A lone histidine sits among the arginines, lysines and leucines of a mostly helical binding site on the target, a VapC family toxin of a type II toxin-antitoxin system from TACK group archaea. The binder is a nanobody.

Target sequence: MALILDTRFLIAHTFPPSDEGRRSIANFLSRISKEKLIIPSIVITEFMRVAGTRLGAEQARIKLKLWTARGAGVLSVDEETAFPAGELALRHKDIPIADVIIGAVAKQHKAAIITDDPHFKILNLKTVWYKRPDPISDRIEI

Starting binder sequence: DVQLVESGGGLVQPGGSLRLSCAASESILLYEEMAWYRQGPGEQRELVAVIALKTVSDYADSVKGRFTISRDNAKNMVYLLMSNLRPEDTAVYYCNRDVFSPWGQGTQVTVSS

A model of the two together, with the target as the first chain:
Amino acid sequence: MALILDTRFLIAHTFPPSDEGRRSIANFLSRISKEKLIIPSIVITEFMRVAGTRLGAEQARIKLKLWTARGAGVLSVDEETAFPAGELALRHKDIPIADVIIGAVAKQHKAAIITDDPHFKILNLKTVWYKRPDPISDRIEI
Amino acid sequence: DVQLVESGGGLVQPGGSLRLSCAASESILLYEEMAWYRQGPGEQRELVAVIALKTVSDYADSVKGRFTISRDNAKNMVYLLMSNLRPEDTAVYYCNRDVFSPWGQGTQVTVSS
Repeated sequence: MALILDTRFLIAHTFPPSDEGRRSIANFLSRISKEKLIIPSIVITEFMRVAGTRLGAEQARIKLKLWTARGAGVLSVDEETAFPAGELALRHKDIPIADVIIGAVAKQHKAAIITDDPHFKILNLKTVWYKRPDPISDRIEI
Repeated sequence: DVQLVESGGGLVQPGGSLRLSCAASESILLYEEMAWYRQGPGEQRELVAVIALKTVSDYADSVKGRFTISRDNAKNMVYLLMSNLRPEDTAVYYCNRDVFSPWGQGTQVTVSS
């Protein structure tokens, strides 16, 4: 299964909330080590703004490049994705445009999203997270 | 909590080399990433190099091509091989798993012109 790295997960990995959080993230990454990882290019932009504010641009870039060096693929948003993203945005005007674009990438690739952001469930997308309630998304029902 | 002890610093001439060592009190297999940081006189602490479990690594632009990070998981050691040292590399060097974990004493590197 392909897994999309959302900005919220990249931030949690970079700034773990606690020692317990750090360990949970490491265990989660071990459990998904064989899965294909995808970073939508808009996530790079968001991560640079958020992490760069605290670490500076160089450290934020290093953190992102380490993900691609681990084998994560970066996906640009091209016309084939942009038009479906626009249609999705028209149906979900209250969802931030960045989340809609990430969601369109997820639909196109039949991927789950590593995130705790509830917007993706509104978009009818599968999500997973690293901590309780269980990061296995099938057990997180509304 | 993990204890990280840095060593291998010293006084070196420009163009010289040093190897820094970081000994951990527990298995470093528990840490997905390990890093070296440095803090020069009057400067903020900055990231120098980072290495992940699969030996994937990256560097600050200022040291790229001159410094090499490595890890020996069996010995619970992280290393920083510094080559072609310059006066601006003068700093206290620290290893850590992130900027939010407690810092050790560090090891002083002085590059004297």

Numbering runs sequentially along each chain, without an antibody scheme. Every structure and outcome here is a model's prediction, untested by experiment. Each mutant is made from, and compared with, the parent sequence, meaning the best binder so far.

## Positions 30 and 32

How does the Leu30Asp and Glu32Asp mutant compare with the parent sequence in predicted affinity?

It matches closely, and the parent sequence stays. In the binder's CDR1 loop, Leu30 has no steady partner, and Asp30 only grazes target Arg22, Arg23 and Ala26. The shorter Asp32 keeps the glutamate's hydrogen bond to target His13 and salt bridge to Arg70, while adding contact with Leu29. Either acid appears able to serve here.

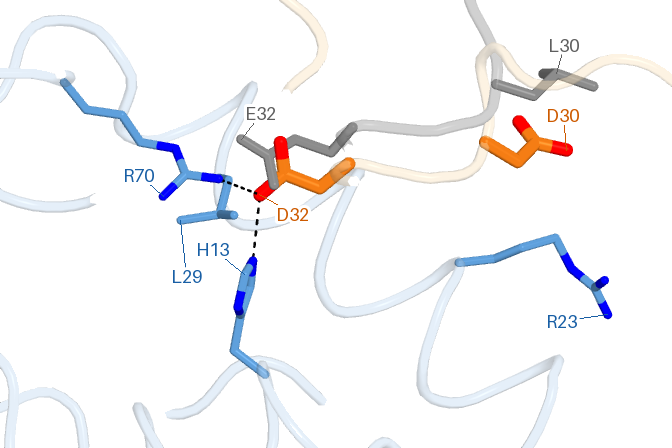
Leu30Asp and Glu32Asp, with old side chains gray, new ones orange, and target His13, Arg23, Leu29 and Arg70 blue. Dashes in these pictures mark polar contacts in a single prediction; the discussion ignores those that don't recur across predictions.

## Position 52

If we swap in Ala52Ile, does the modelled binder hold the target any differently?

Yes, its predicted grip weakens. Ala52 in CDR2 lightly brushes target Leu66 and Arg70, whereas the mutant cannot be placed reliably. A branched side chain may be too bulky for that gap.

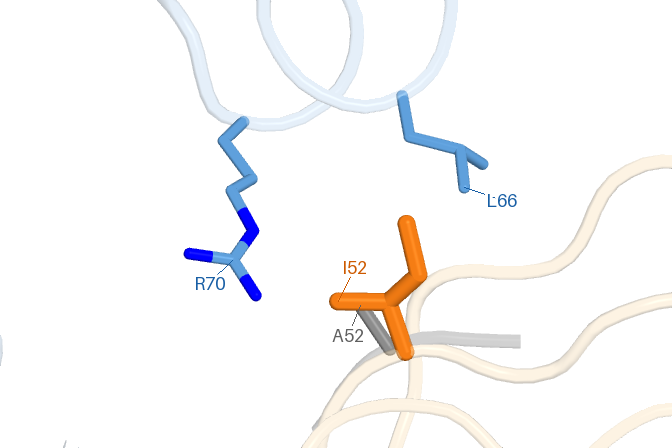
Ala52Ile beside target Leu66 and Arg70.

## Positions 56 and 98

Val56Tyr with Asp98Tyr: good idea or bad idea for binding?

Bad idea, as predicted binding drops. Val56 in CDR2 rests against target Leu66 and Ala69, and Asp98 in CDR3 forms a salt bridge with target Arg22. The tyrosines add bulk and remove a charge, and no dependable binding arrangement emerges. Either substitution could be responsible.

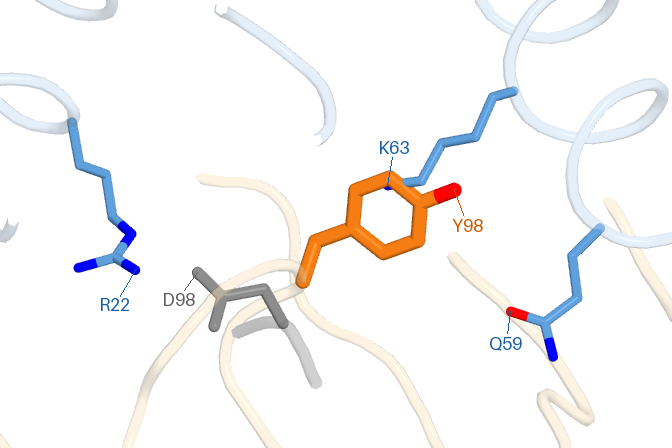
Asp98Tyr laid onto the parent sequence's pose, near target Arg22, Gln59 and Lys63.

## Positions 33 and 100

If Glu33Thr and Phe100Leu were adopted, would they be worth keeping?

No, computed binding declines sharply. Glu33 in CDR1 pairs with target Lys63 and Arg70 and leans on Leu66, while Phe100 in CDR3 lies against target Phe15 and Arg54. The mutant's placement is uncertain. Short, neutral threonine cannot make those salt bridges, though losing the aromatic ring may also matter.

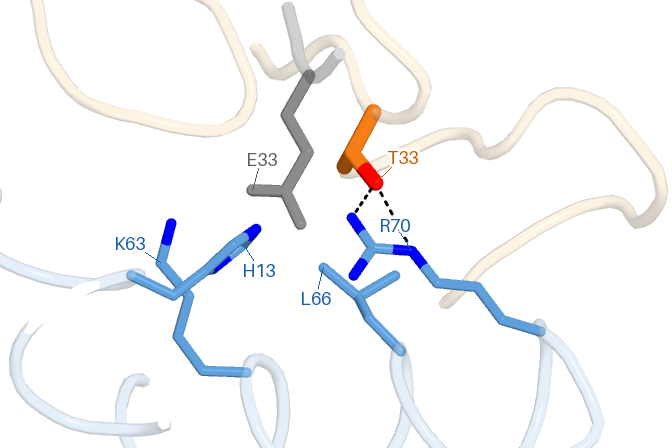
Glu33Thr with target His13, Lys63, Leu66 and Arg70.

## Positions 97 and 98

True or false: the Arg97Gln and Asp98Tyr mutant is predicted to bind less tightly than the parent sequence.

True, it is expected to bind less tightly. These CDR3 neighbours offer complementary charges, Arg97 to target Asp19 and Asp98 to target Arg22, although Arg97 also presses against that positive Arg22. With both charges gone, the model finds no convincing fit. Any relief from repulsion seems too small to offset the losses.

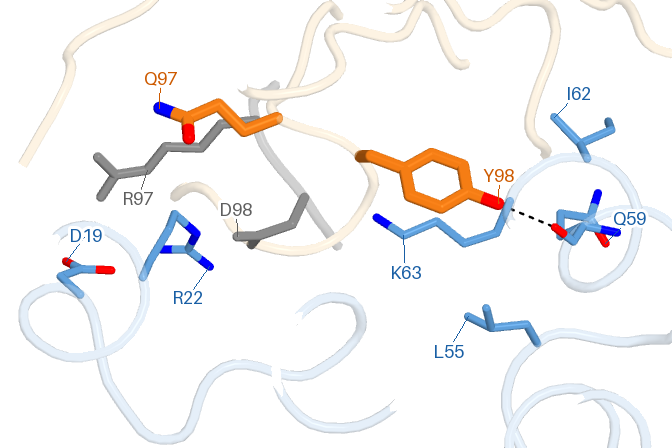
Arg97Gln and Asp98Tyr with target residues including Asp19, Arg22 and Lys63.

## Positions 33 and 98

Where does the Glu33Leu and Asp98Leu mutant stand against the parent sequence in predicted affinity?

It falls far short. The binder gives up the acids that pair with target Lys63, Arg70 and Arg22, and its position becomes unclear. Leucine offers hydrophobic surface but cannot balance a positive charge, which plausibly explains the decline without showing which substitution costs more.

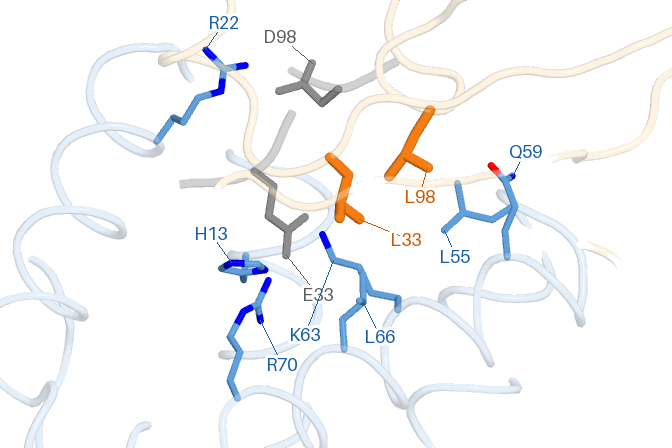
Glu33Leu and Asp98Leu with target residues including Arg22, Lys63 and Arg70.

## Positions 52 and 98

With Ala52Arg and Asp98Tyr swapped in, does the binder's hold change?

Yes, the predicted hold is much weaker. No trustworthy complex results, so only the old contacts offer clues. Arginine puts a long, positive side chain where the binder's alanine just reaches target Leu66 and Arg70, and tyrosine removes the acid facing target Arg22. Crowding and repulsion may compound the lost pairing.

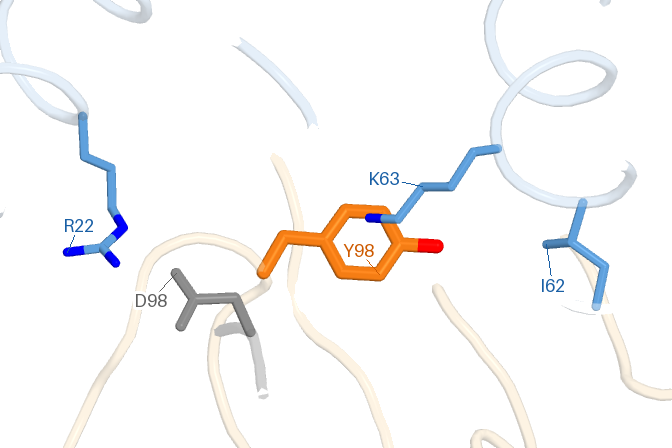
Asp98Tyr laid onto the parent sequence's pose, near target Arg22, Ile62 and Lys63.

## Positions 32 and 54

Is Glu32Asp with Lys54Pro a good or a bad idea for binding?

A good one: predicted affinity rises, and both substitutions enter the parent sequence. Binder Asp32 keeps the bonds to target His13 and Arg70 and nestles against His13 and Leu29. Position 54 in CDR2 has no lasting contact before or after, but target Arg70 gains a backbone hydrogen bond with binder Leu53 and contact with binder Val56. Binder Asp61 stops resting on target Glu58.

Proline restricts the backbone and may steady the loop. The earlier neutral pair containing Glu32Asp fits that reading, but neither substitution is tested alone.

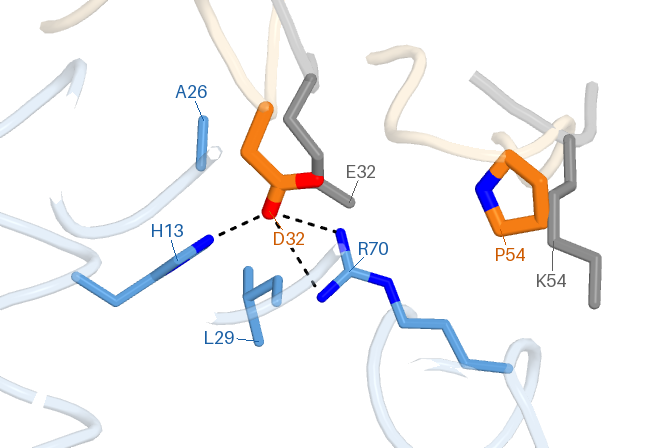
Glu32Asp and Lys54Pro with target His13, Ala26, Leu29 and Arg70.

## Positions 53 and 58

Would Leu53Lys and Asp58Ala be worth keeping for binding purposes?

Yes, modelled binding improves, and both are carried forward. In CDR2, Lys53 loses the backbone bond to target Arg70 and finds no regular partner. Asp58 lies against target Ile62, whereas Ala58 meets target Leu66, and a methyl group may suit this hydrophobic patch better than a carboxylate.

Elsewhere, binder Asp32 and Glu33 gain contact with target Ala26 and Leu66 respectively, and binder Asp61 trades a backbone bond with target Glu58 for a salt bridge with Lys65. The credit cannot be assigned to either substitution.

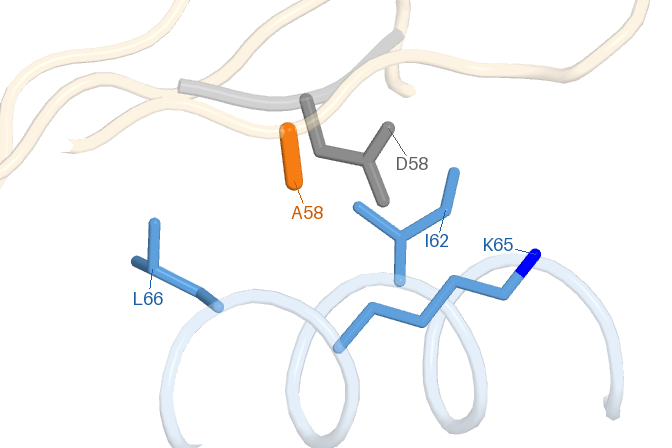
Asp58Ala beside target Ile62, Lys65 and Leu66.

## Positions 56 and 101

True or false: Val56Thr with Ser101Gln lowers predicted affinity relative to the parent sequence.

True, and by a large margin. Binder Thr56 meets target Leu66, Ala69 and Arg70 just as valine does, but replaces a methyl with a hydroxyl. In CDR3, Ser101 hydrogen-bonds to target Arg22, which Gln101 scarcely reaches. Burying a polar group and losing that bond could both hurt, though these modest contact changes do not fully explain so large a drop.

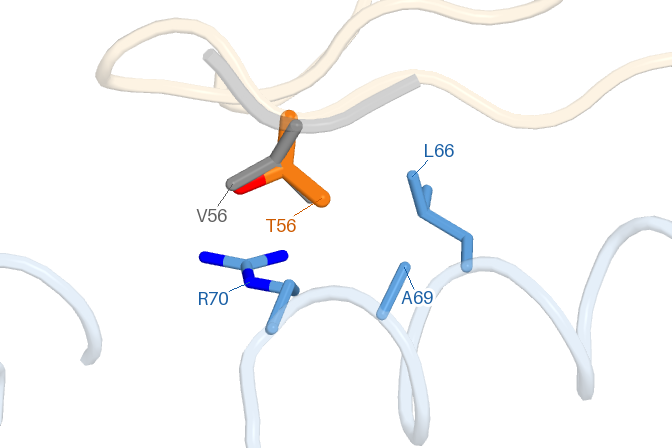
Val56Thr beside target Leu66, Ala69 and Arg70.

## Positions 56 and 57

How does expected affinity with Val56Phe and Ser57Ile compare with that of the parent sequence?

It falls short. Binder Phe56 keeps valine's contacts with target Ala69 and Arg70 but loses Leu66, while position 57 only skims target Leu66 and Ala69 either way. Binder Glu33 also loses its salt bridge to target Arg70 and its packing against His13 and Leu66. Extra bulk in CDR2 may disturb the neighbouring loop's fit.

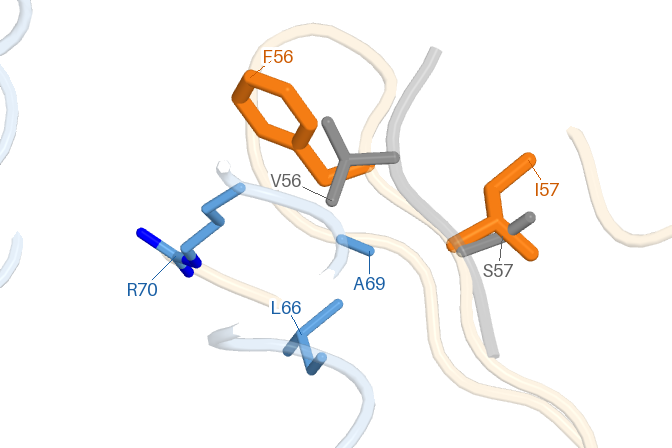
Val56Phe and Ser57Ile with target Leu66, Ala69 and Arg70.

## Isoleucine at position 98

If Asp98Ile goes in alone, does the binder hold on any differently?

Yes, it loses much of its predicted hold. The salt bridge to target Arg22 disappears, and isoleucine lies against target Lys63 instead. Binder Asp32 slips off target Ala26 and Leu29, and binder Val99 off target Leu55. These wider losses suggest that the aspartate helps position the interface.

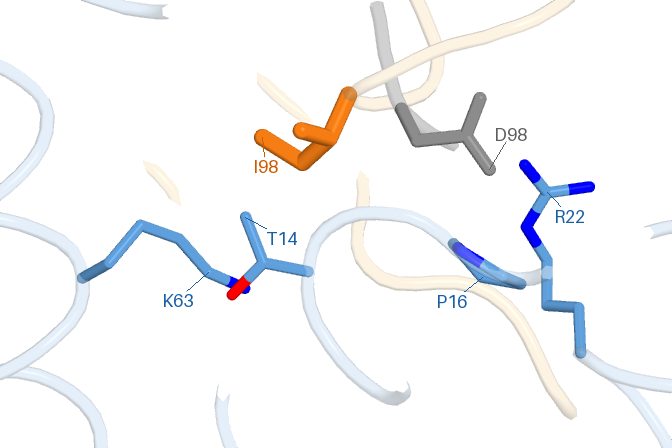
Asp98Ile with target Thr14, Pro16, Arg22 and Lys63.

## Position 100

Phe100Asn: good idea or bad idea for binding?

Good idea, as computed affinity rises, and this mutant becomes the parent sequence. Like the phenylalanine, binder Asn100 touches target Phe15, but it adds hydrogen bonds to target Arg54 and the backbone of Phe15 and Pro16. An amide both donates and accepts hydrogen bonds, which probably suits this loop's available backbone groups. Binder framework residues Leu47 and Asp61 also gain backbone bonds with target Gln59 and Glu58 respectively.

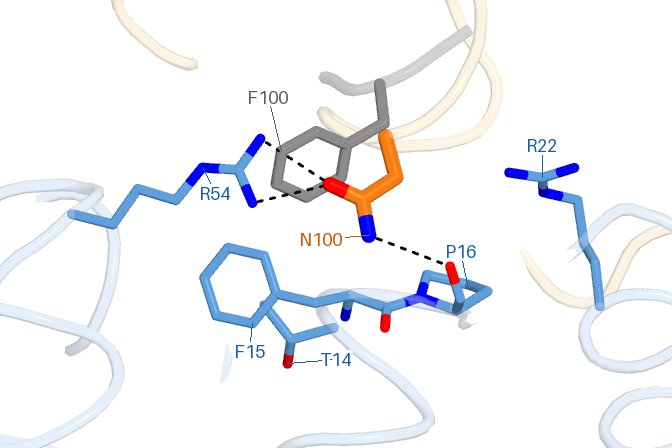
Phe100Asn with target residues including Phe15, Pro16 and Arg54.

## Tyrosine at position 98

If Asp98Tyr were adopted by itself, would it be worth keeping?

No, predicted binding declines. Binder Asp98 touches target Pro16 and pairs with Arg22, whereas tyrosine hydrogen-bonds to the backbone of target Gln59 and leans on Lys63. Binder Asp32 picks up target Arg22 but leaves His13, Ala26 and Leu29. New contacts from binder Tyr31 to target Arg23 and binder Val56 to target Leu66 apparently fail to compensate.

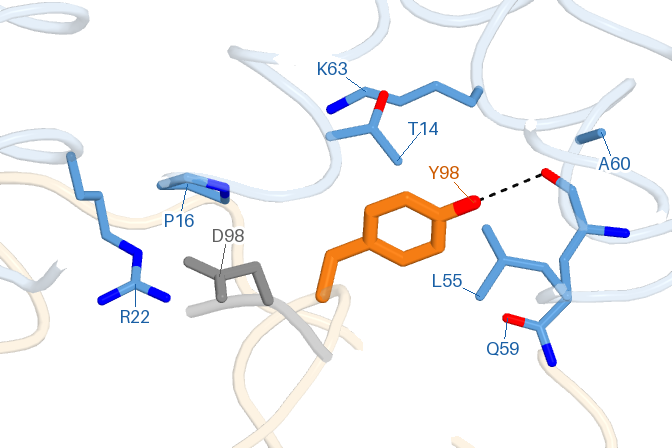
Asp98Tyr with target residues including Pro16, Arg22, Gln59 and Lys63.

## Positions 50 and 97

True or false: the Val50Trp and Arg97Ser mutant is expected to bind less tightly than the parent sequence.

True, its predicted binding is far weaker. Val50 in CDR2 sits against target Leu66, and binder Arg97 pairs with target Asp19. The mutant has no well-defined placement. Tryptophan may overfill valine's space, and serine cannot form the salt bridge, but the two effects cannot be separated.

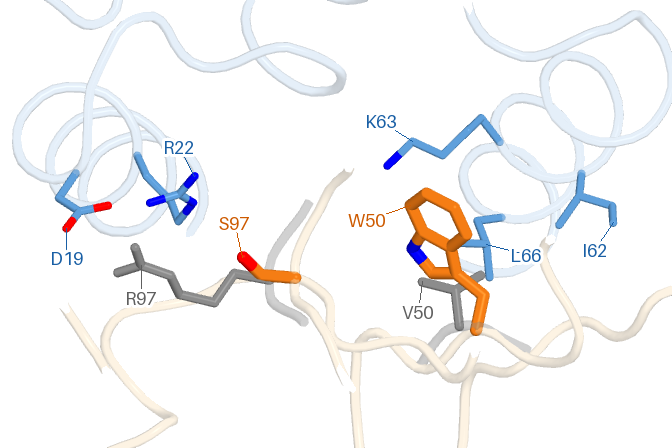
Val50Trp and Arg97Ser with target residues including Asp19, Arg22 and Leu66.

## What the target favors

The best design carries Glu32Asp, Leu53Lys, Lys54Pro, Asp58Ala and Phe100Asn. It is predicted to bind far better than the starting nanobody, with a confidently modelled interface.

Final binder sequence: DVQLVESGGGLVQPGGSLRLSCAASESILLYDEMAWYRQGPGEQRELVAVIAKPTVSAYADSVKGRFTISRDNAKNMVYLLMSNLRPEDTAVYYCNRDVNSPWGQGTQVTVSS

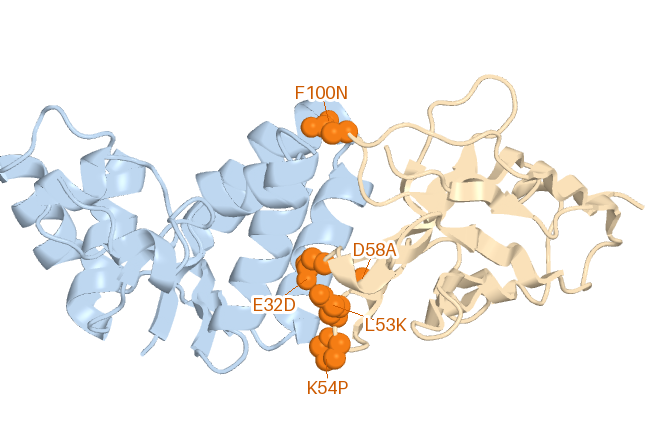
The final complex, with the target pale blue, the binder pale orange and the substituted side chains as orange spheres.

The predictions favor acids at binder positions 32, 33 and 98. The first two engage target His13 and Arg70, with Glu33 also reaching Lys63, and the third pairs with target Arg22. The evidence is most direct for Asp98, and for asparagine at binder position 100, which bonds to the target's loop backbone. Binder Arg97 complements target Asp19, though it is never varied alone.

Around target Leu66 and Ala69, the models prefer small, nonpolar binder side chains: Val50, Ala52, Val56 and Ala58. Nearby Pro54 may help shape that loop. They disfavor added bulk at binder positions 50, 52 and 56, a polar group at 56, and removal of the interface charges, although most of these cautions rest on paired substitutions.